The target was a phytocyanin domain-containing protein from Oryzinae: MGVMGWPNYKPFRAGDVLLFKYKAGQHNVVVMRDPVAYSLCRQFPPNATTYSSGDDRVTLAHGMTFFLCNVSDHCTNGMMMVVTAS

The starting binder was a nanobody (VHH): QVQLVESGGGLVQAGGSLRLSCTASGRTSSIFYVAWFRQAPGKERDRVSAINLQIGSPWYHDSVKGRFTISRDNAKNTVYLQMNSLKPEDTAVYYCAAEALSDLVVLFEYEYWGQGTQVTVSS

In silico complex, binder last:
Amino acid sequence: MGVMGWPNYKPFRAGDVLLFKYKAGQHNVVVMRDPVAYSLCRQFPPNATTYSSGDDRVTLAHGMTFFLCNVSDHCTNGMMMVVTAS
Amino acid sequence: QVQLVESGGGLVQAGGSLRLSCTASGRTSSIFYVAWFRQAPGKERDRVSAINLQIGSPWYHDSVKGRFTISRDNAKNTVYLQMNSLKPEDTAVYYCAAEALSDLVVLFEYEYWGQGTQVTVSS
Repeated sequence: MGVMGWPNYKPFRAGDVLLFKYKAGQHNVVVMRDPVAYSLCRQFPPNATTYSSGDDRVTLAHGMTFFLCNVSDHCTNGMMMVVTAS
Repeated sequence: QVQLVESGGGLVQAGGSLRLSCTASGRTSSIFYVAWFRQAPGKERDRVSAINLQIGSPWYHDSVKGRFTISRDNAKNTVYLQMNSLKPEDTAVYYCAAEALSDLVVLFEYEYWGQGTQVTVSS
């Protein structure tokens, strides 16, 4: 039944903007809609977008959007998340 | 904001076990990733284990694989590190750290840290 913090997740809406902040060069943000590629931490289909500026803005579409860091072993270390927007 | 408090450290003989707890309070619903770090005297702080709270997927550094297990209790806002078959080289201060999604901002650097709990493994 839910994870720590899971039942209290703030609802997301299409059009909301996620801001990813990090030191450039240490991470990136790969954005995709493909759950299989996401689950495998893989090189990504043509519709995946990669950001690396350290201050990335991603507008949410309706439905699920998948985010991961593909630097080094960060994705396999669990640096990934999924967001659902209505 | 989030506060993290570690507990469960102590002195144990080699081959023994301890369970560390990391209890979160405050805006805990924003936490999506929790990690345990350790720092031995004169050494850099190293990540030991982590858990992605959205999917429950654990990660372990090779030096602790098979001996340490990370888990969570959602009702208590607590992440545990079960440490079995302890070795003297596991001696360190253990810290929990968390990443959070706050007001549509995702930080890839651990924003919240506990005070640490000492683990000492004697031979």

The site took in the target's N-terminal loop (Gly2 to Tyr9, with Phe12), the strands Val17 to Lys21 and Met80 to Val83, and the helix end and loop from Thr76 to Met79. Target Tyr22, His27 and Tyr38 also belonged to it. Residues are numbered sequentially along each chain, not by an antibody scheme. All structures and effects on binding came from computation, not experiment.

Each round altered the best design so far, called the template. The first template was the starting nanobody, which could not be placed reliably on the target, so its residues had no assignable contacts.

Round 1 made Ser29Asn/Trp59Leu, in CDR1 and CDR2. Predicted binding was essentially unchanged, and the template stayed. Binder Asn29 lay against target Asn8 and hydrogen-bonded to its backbone, while binder Leu59 met target Asn77, but these contacts brought no net benefit.

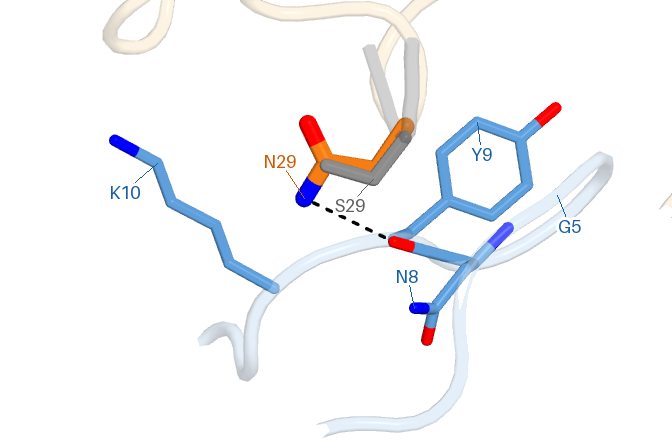
Ser29Asn is shown near target Gly5, Asn8 and Tyr9, with the old side chain gray, the new one orange and target residues blue. Throughout, dashed lines are the polar contacts of just the one model drawn; only those that persist from model to model count as bonds in the text.

Round 2 tried Gln54Glu in CDR2, exchanging an amide for an acid of similar shape. The change was predicted to diminish binding and was dropped. No dependable pose emerged, so the added charge and the lost hydrogen-bond donor were only possible causes.

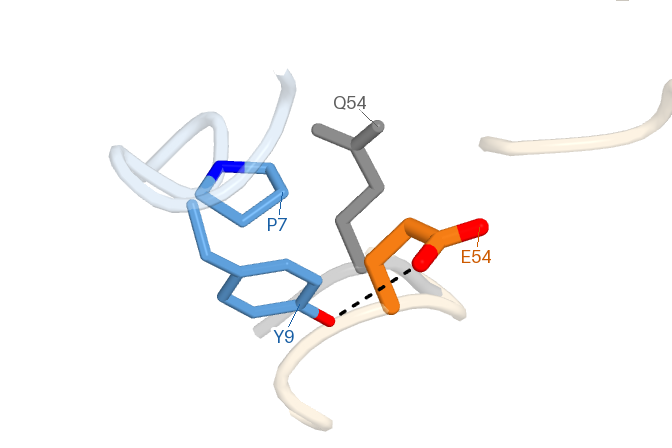
Gln54Glu is shown near target Pro7 and Tyr9, with the old binder laid onto the new pose.

In round 3, Val105Gly removed a branched side chain from CDR3. It was predicted to be tolerated but offered no gain and was not kept. The binder's placement remained uncertain.

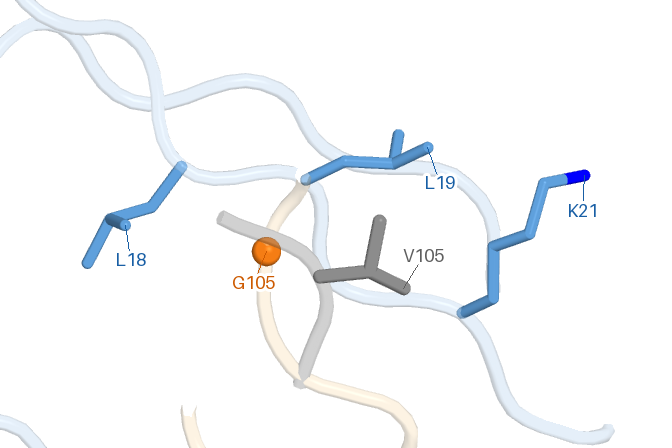
Val105Gly is shown with target Leu18, Leu19 and Lys21.

Round 4 replaced a CDR3 aromatic through Phe108Pro. Computed binding went down, and the template stood. There were no trustworthy contacts to interpret, though proline removes both the aromatic ring and a backbone NH, and either could have mattered.

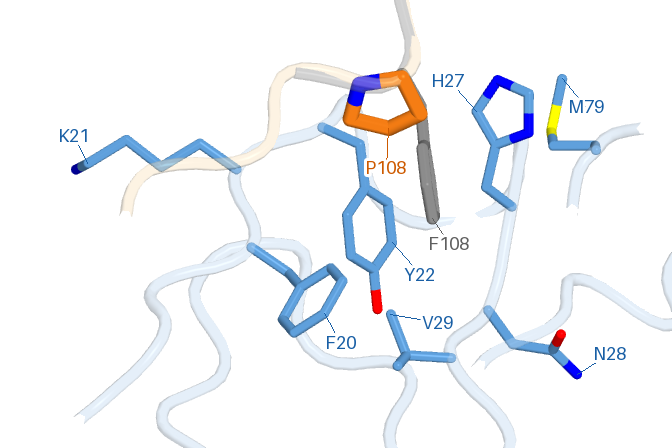
Phe108Pro is shown among target Phe20, Tyr22, His27 and Met79.

Round 5 put a polar side chain at the same position, Phe108Gln. This variant scored below the template and also lacked a settled pose. Because glutamine keeps the backbone NH, loss of the aromatic ring was the simplest explanation for both results.

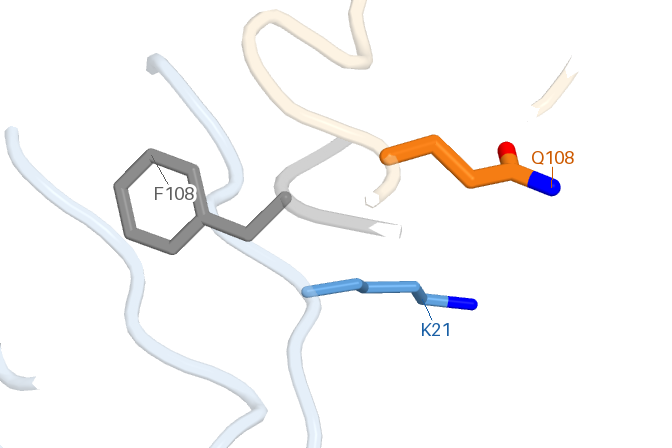
Phe108Gln is shown beside target Lys21, with the old binder laid onto the new pose.

Round 6 brought a long, positively charged side chain into CDR1 with Ser29Lys. Predicted binding stayed about level, and serine was retained. Binder Lys29 rested on target Asn8, as asparagine had, suggesting that this contact was worth little.

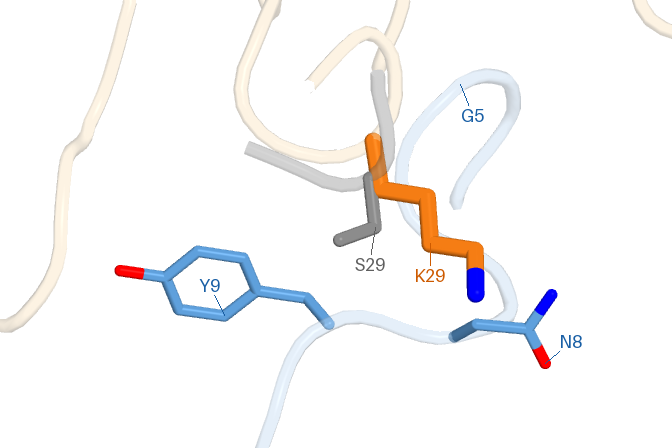
Ser29Lys is shown near target Gly5, Asn8 and Tyr9.

In round 7, Val34Ile enlarged a CDR1 side chain by one carbon. It scored about the same as the template and was not carried forward. Binder Ile34 touched target Trp6, a hydrophobic pairing that apparently added little.

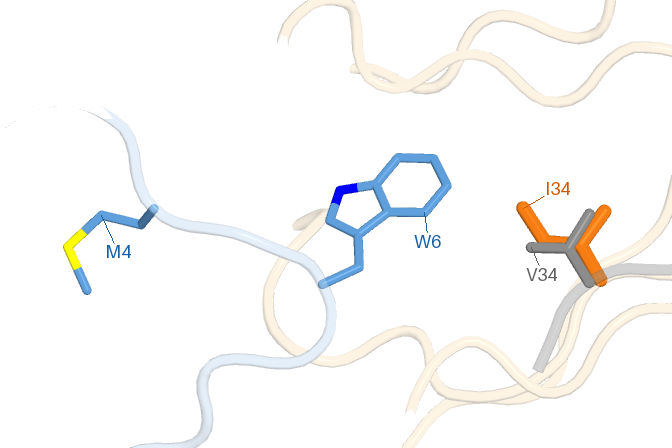
Val34Ile is shown with target Met4 and Trp6.

Round 8 stripped a CDR3 side chain with Leu104Gly. The change was predicted to be tolerated, without displacing the template. The model still gave no clear placement for the binder.

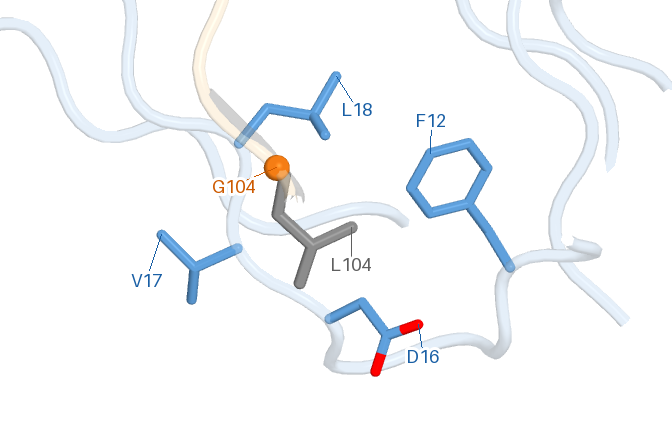
Leu104Gly is shown near target Phe12, Asp16, Val17 and Leu18.

Round 9 left a methyl group there instead, Leu104Ala. Computed binding hardly moved, and leucine stayed. Binder Ala104 formed a backbone-to-backbone hydrogen bond with target Leu19. Such a bond needs no particular side chain, which may be why trimming this one cost little.

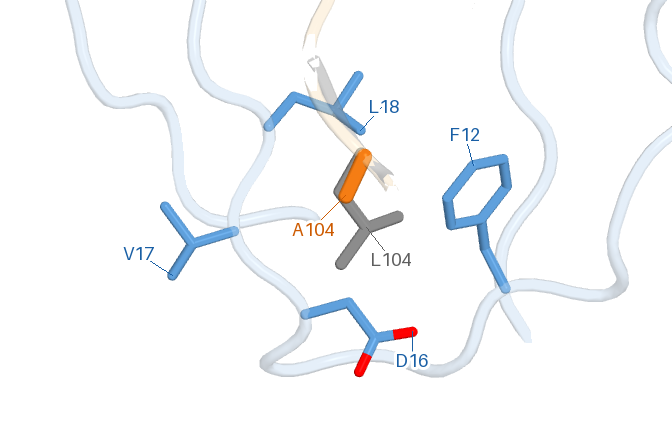
Leu104Ala is shown near target Phe12, Asp16, Val17 and Leu18.

Round 10 introduced a longer, cationic residue into CDR2 with Gln54Arg. Predicted binding was reduced and the change was discarded. The pose was too uncertain to supply a reason, but neither charge had now matched the neutral amide.

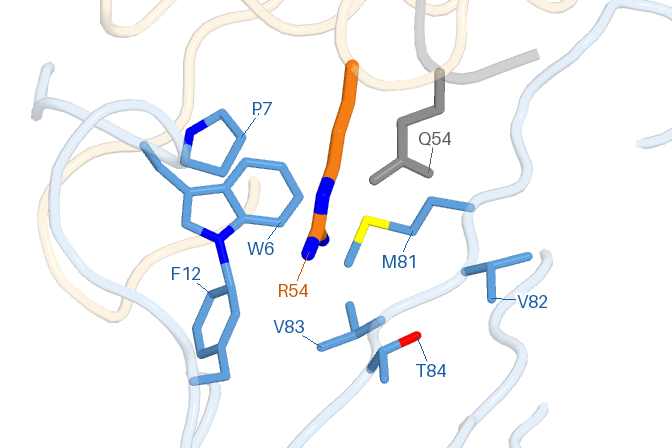
Gln54Arg is shown among target Trp6, Pro7, Met81 and Val82.

In round 11, Gln54Gly removed that side chain altogether. The variant scored below the template, again without a reliable pose. Since removal was also unfavorable, glutamine probably contributed something of its own beyond being uncharged.

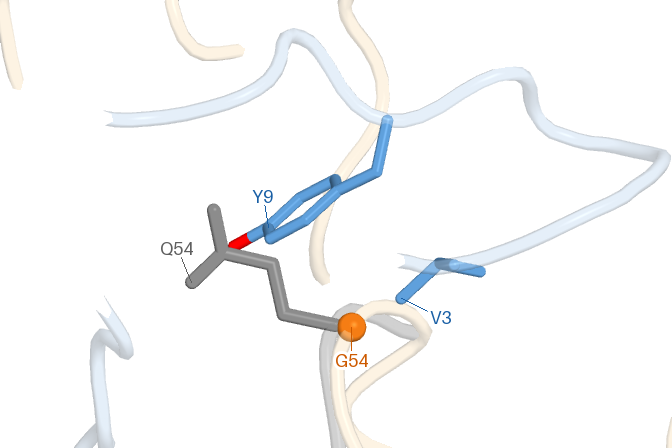
Gln54Gly is shown near target Val3 and Tyr9, with the old binder laid onto the new pose.

Round 12 made Tyr33Asn/Ser102Asp, exchanging a CDR1 aromatic for a small amide and adding an acid to CDR3. The pair was predicted to boost binding greatly, and the variant became the template. Binder Asn33 hydrogen-bonded to the backbone of target Asn77 and sat against target Gly78, whereas binder Asp102 made no lasting contact. A short amide plausibly suited the exposed backbone around a glycine better than a bulky ring did. Neither change was tested alone, however, so the gain belonged to the pair.

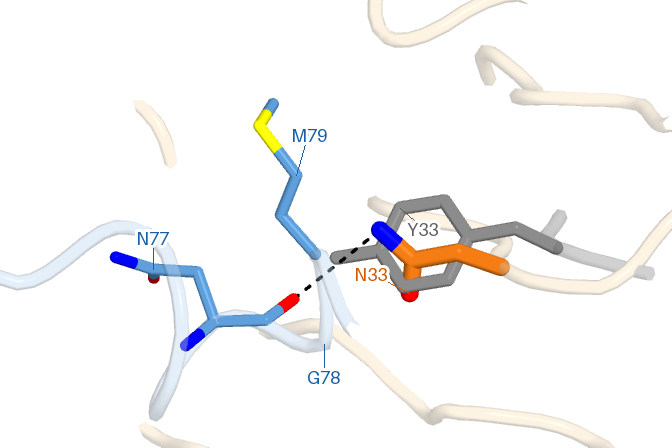
Tyr33Asn is shown with target Asn77, Gly78 and Met79.

Round 13 tried Glu109Pro in CDR3, where the glutamate had lain against target Tyr22 and hydrogen-bonded to the backbone of target Lys23. Predicted binding improved, and the change joined the template. Binder Pro109 only grazed target His27 and Met79, but the interface shifted around it. Binder Phe32 reached target Met80, binder Asn33 gained a hydrogen bond to the backbone of target Gly78, and binder Leu107 replaced Val105 against target Lys21. Binder Phe108 lost contact with target Val29. Proline restricts the backbone, so it may have helped by shaping CDR3 more than by touching the target.

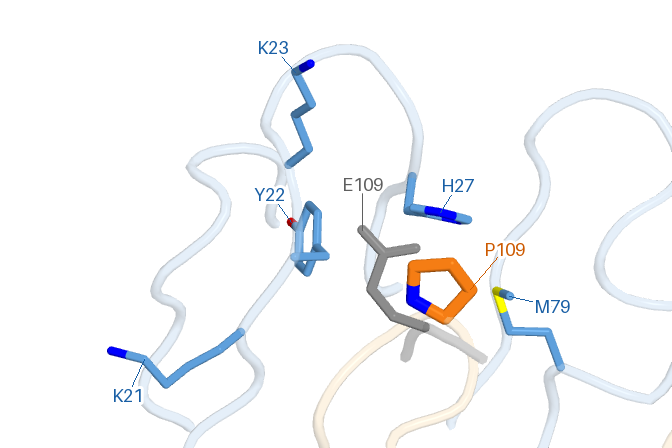
Glu109Pro is shown among target Tyr22, Lys23, His27 and Met79.

In round 14, Leu101His altered a CDR3 residue that had nestled against target Phe12 and Met81. The change was predicted to be damaging and was not kept. Binder His101 held on to Phe12 but lost Met81, probably because a polar ring suited this hydrophobic patch less well. Elsewhere, binder Asn52 stopped packing against target Gly78, and binder Gln54 moved its packing from target Pro7 to Val82. The binder's own Asn77 gained contact and a hydrogen bond with target Trp6, which did not compensate.

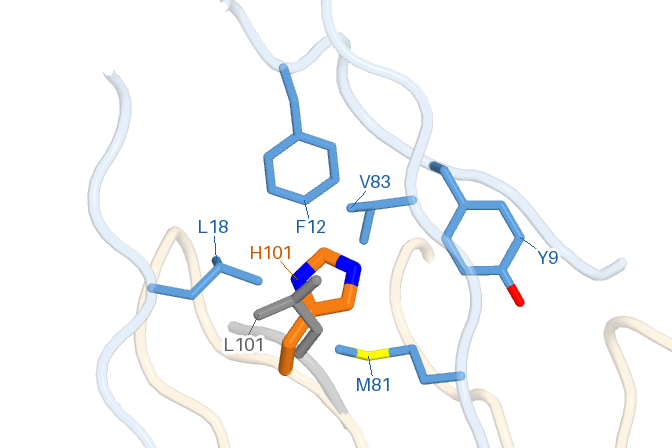
Leu101His is shown among target Phe12, Leu18, Met81 and Val83.

Round 15 made Asn33Gln, lengthening the binder amide that touched target Gly78 and hydrogen-bonded to the backbone of target Asn77 and Gly78. Computed binding went down sharply, so asparagine stayed. Gln33 kept those same contacts, but binder Asn52 lost its packing against Gly78, and binder Gln54 again traded target Pro7 for Val82. The extra methylene may have displaced the neighboring CDR2, although the contacts alone did not explain so large a loss.

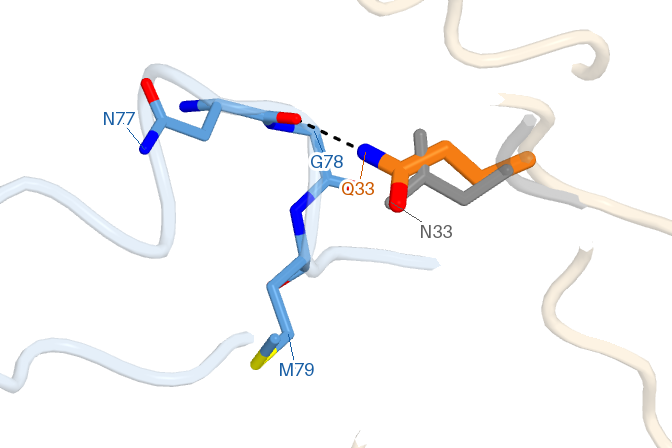
Asn33Gln is shown with target Asn77, Gly78 and Met79.

Round 16 combined Gln54Leu/Val106Leu. Binder Gln54 had touched target Pro7 and Met81 and hydrogen-bonded to the backbone of Val82. In CDR3, Val106 had paired its backbone with target Leu19 and Lys21 while resting against Phe20 and Met81. The variant scored far below the template and could no longer be placed with confidence. A lost hydrogen bond at binder position 54 or crowding at 106 could have been responsible, and this round did not separate them.

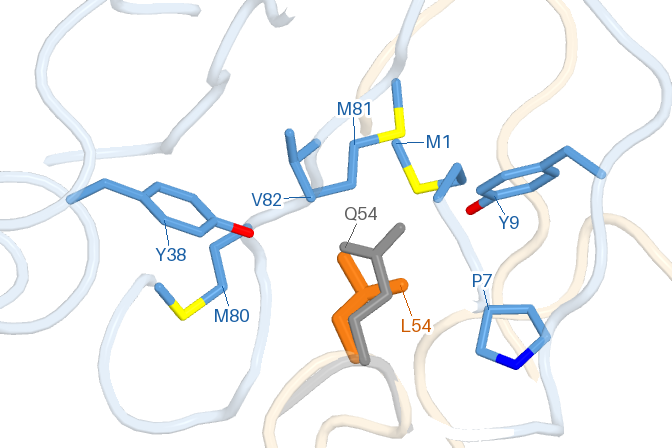
Gln54Leu is shown near target Pro7, Met81 and Val82, with the variant laid onto the earlier design's pose.

Round 17 made Leu104Phe/Pro109Leu in CDR3. Leu104 had contacted target Phe12 and Leu18 and shared a backbone hydrogen bond with target Leu19, while Pro109 had brushed target His27 and Met79. Predicted binding was greatly reduced, and both changes were dropped. Binder Phe104 kept the old contacts and added target Lys10 and Asp16, but binder Leu109 found no steady partner.

Farther away, binder Phe32 left target Met80, binder Asn33 lost its hydrogen bond to target Gly78, and binder Gln54 shifted from target Pro7 to Trp6. Binder Thr28 gained a hydrogen bond to the backbone of target Val3, and binder Val79 met target Met4. The losses at Phe32 and Asn33 reversed gains that had arrived with the proline, which suggested a cost to removing it, but the bulkier Phe104 could also have moved the binder.

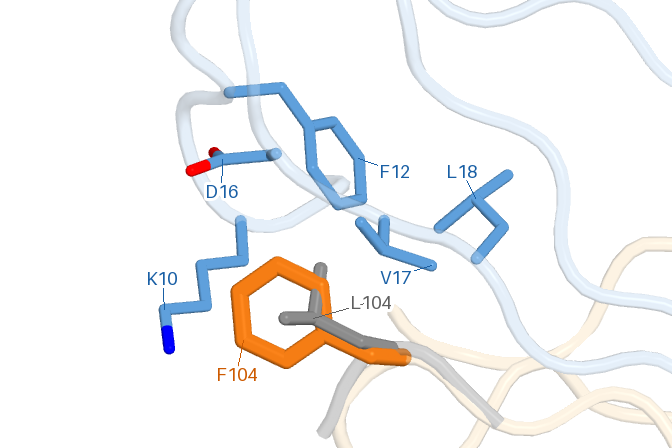
Leu104Phe is shown among target Lys10, Phe12, Asp16 and Leu18.

In round 18, Leu107Ile moved the branch point of a CDR3 side chain that had leaned on target Lys21. The change was predicted to be advantageous and entered the template. Binder Ile107 only skimmed Lys21, while binder Pro109 settled against target His27. Beta-branched residues favor an extended backbone, so isoleucine may have steadied the stretch of CDR3 running along the target's strand.

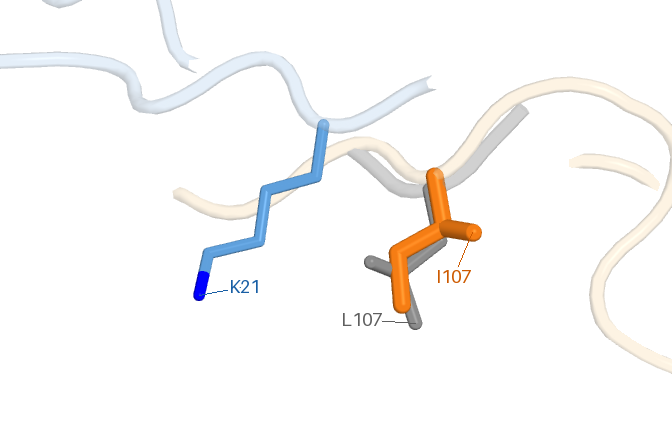
Leu107Ile is shown beside target Lys21.

Round 19 tested Gln54Leu alone. In this template the binder's glutamine lay against target Gly5, Pro7 and Met81 and hydrogen-bonded to the backbone of target Val82. Computed binding went down steeply, and glutamine was retained. Leu54 preserved the packing but could not make the hydrogen bond, pointing to that bond as the likely source of glutamine's value. This fitted the earlier variants, since glutamate lacks the side-chain donor, arginine has a different reach and charge, and glycine has no side chain. It also meant that round 16 could not be blamed on Val106Leu.

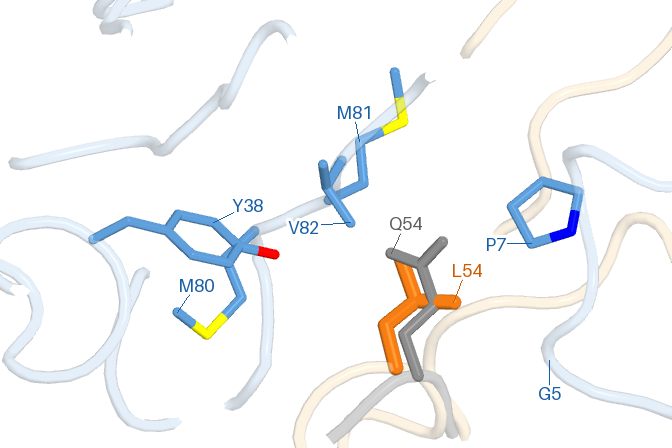
Gln54Leu is shown among target Gly5, Pro7, Met81 and Val82.

The best design came from round 18 and carried Tyr33Asn/Ser102Asp/Leu107Ile/Glu109Pro. It scored far above the starting nanobody and had a confidently predicted interface.

Its sequence was: QVQLVESGGGLVQAGGSLRLSCTASGRTSSIFNVAWFRQAPGKERDRVSAINLQIGSPWYHDSVKGRFTISRDNAKNTVYLQMNSLKPEDTAVYYCAAEALDDLVVIFPYEYWGQGTQVTVSS

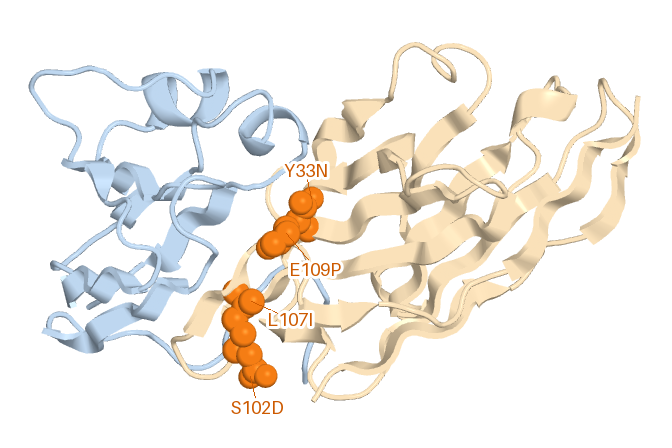
The whole final complex is shown with the target pale blue, the binder pale orange and the side chains that differ from the start as orange spheres.

Overall, the predictions favored a binder that hydrogen-bonded to the target's exposed backbone and covered the hydrophobic side chains beside it. They preferred neutral amides at binder positions 33 and 54: a short asparagine at 33 for the backbone of target Asn77 and Gly78, and a glutamine at 54 for that of target Val82. Nearby, binder Asn52 bonded to the backbone of target Gly78 and Met80, and binder Phe32 covered target Met80 and Met81, though neither binder residue was varied.

In CDR3, the favored model paired the backbone of binder residues 104, 106 and 108 with target Leu19 and Lys21. The predictions preferred leucine at binder 101 for the patch around target Phe12 and Met81, and phenylalanine at 108, which finally lay among target Phe20, Tyr22, His27 and Met79. They also favored isoleucine at 107 and proline at 109, probably for loop shape. Binder positions 29, 34, 59 and 105 accepted the changes tried, as did 104 when made smaller, but only the poorly placed starting design was tested that way.

The predictions argued against replacing binder Gln54 or Phe108, lengthening Asn33, putting histidine at 101, or combining a larger residue at 104 with loss of Pro109. Side-chain length and backbone shape appeared to matter more than simply touching more of the target.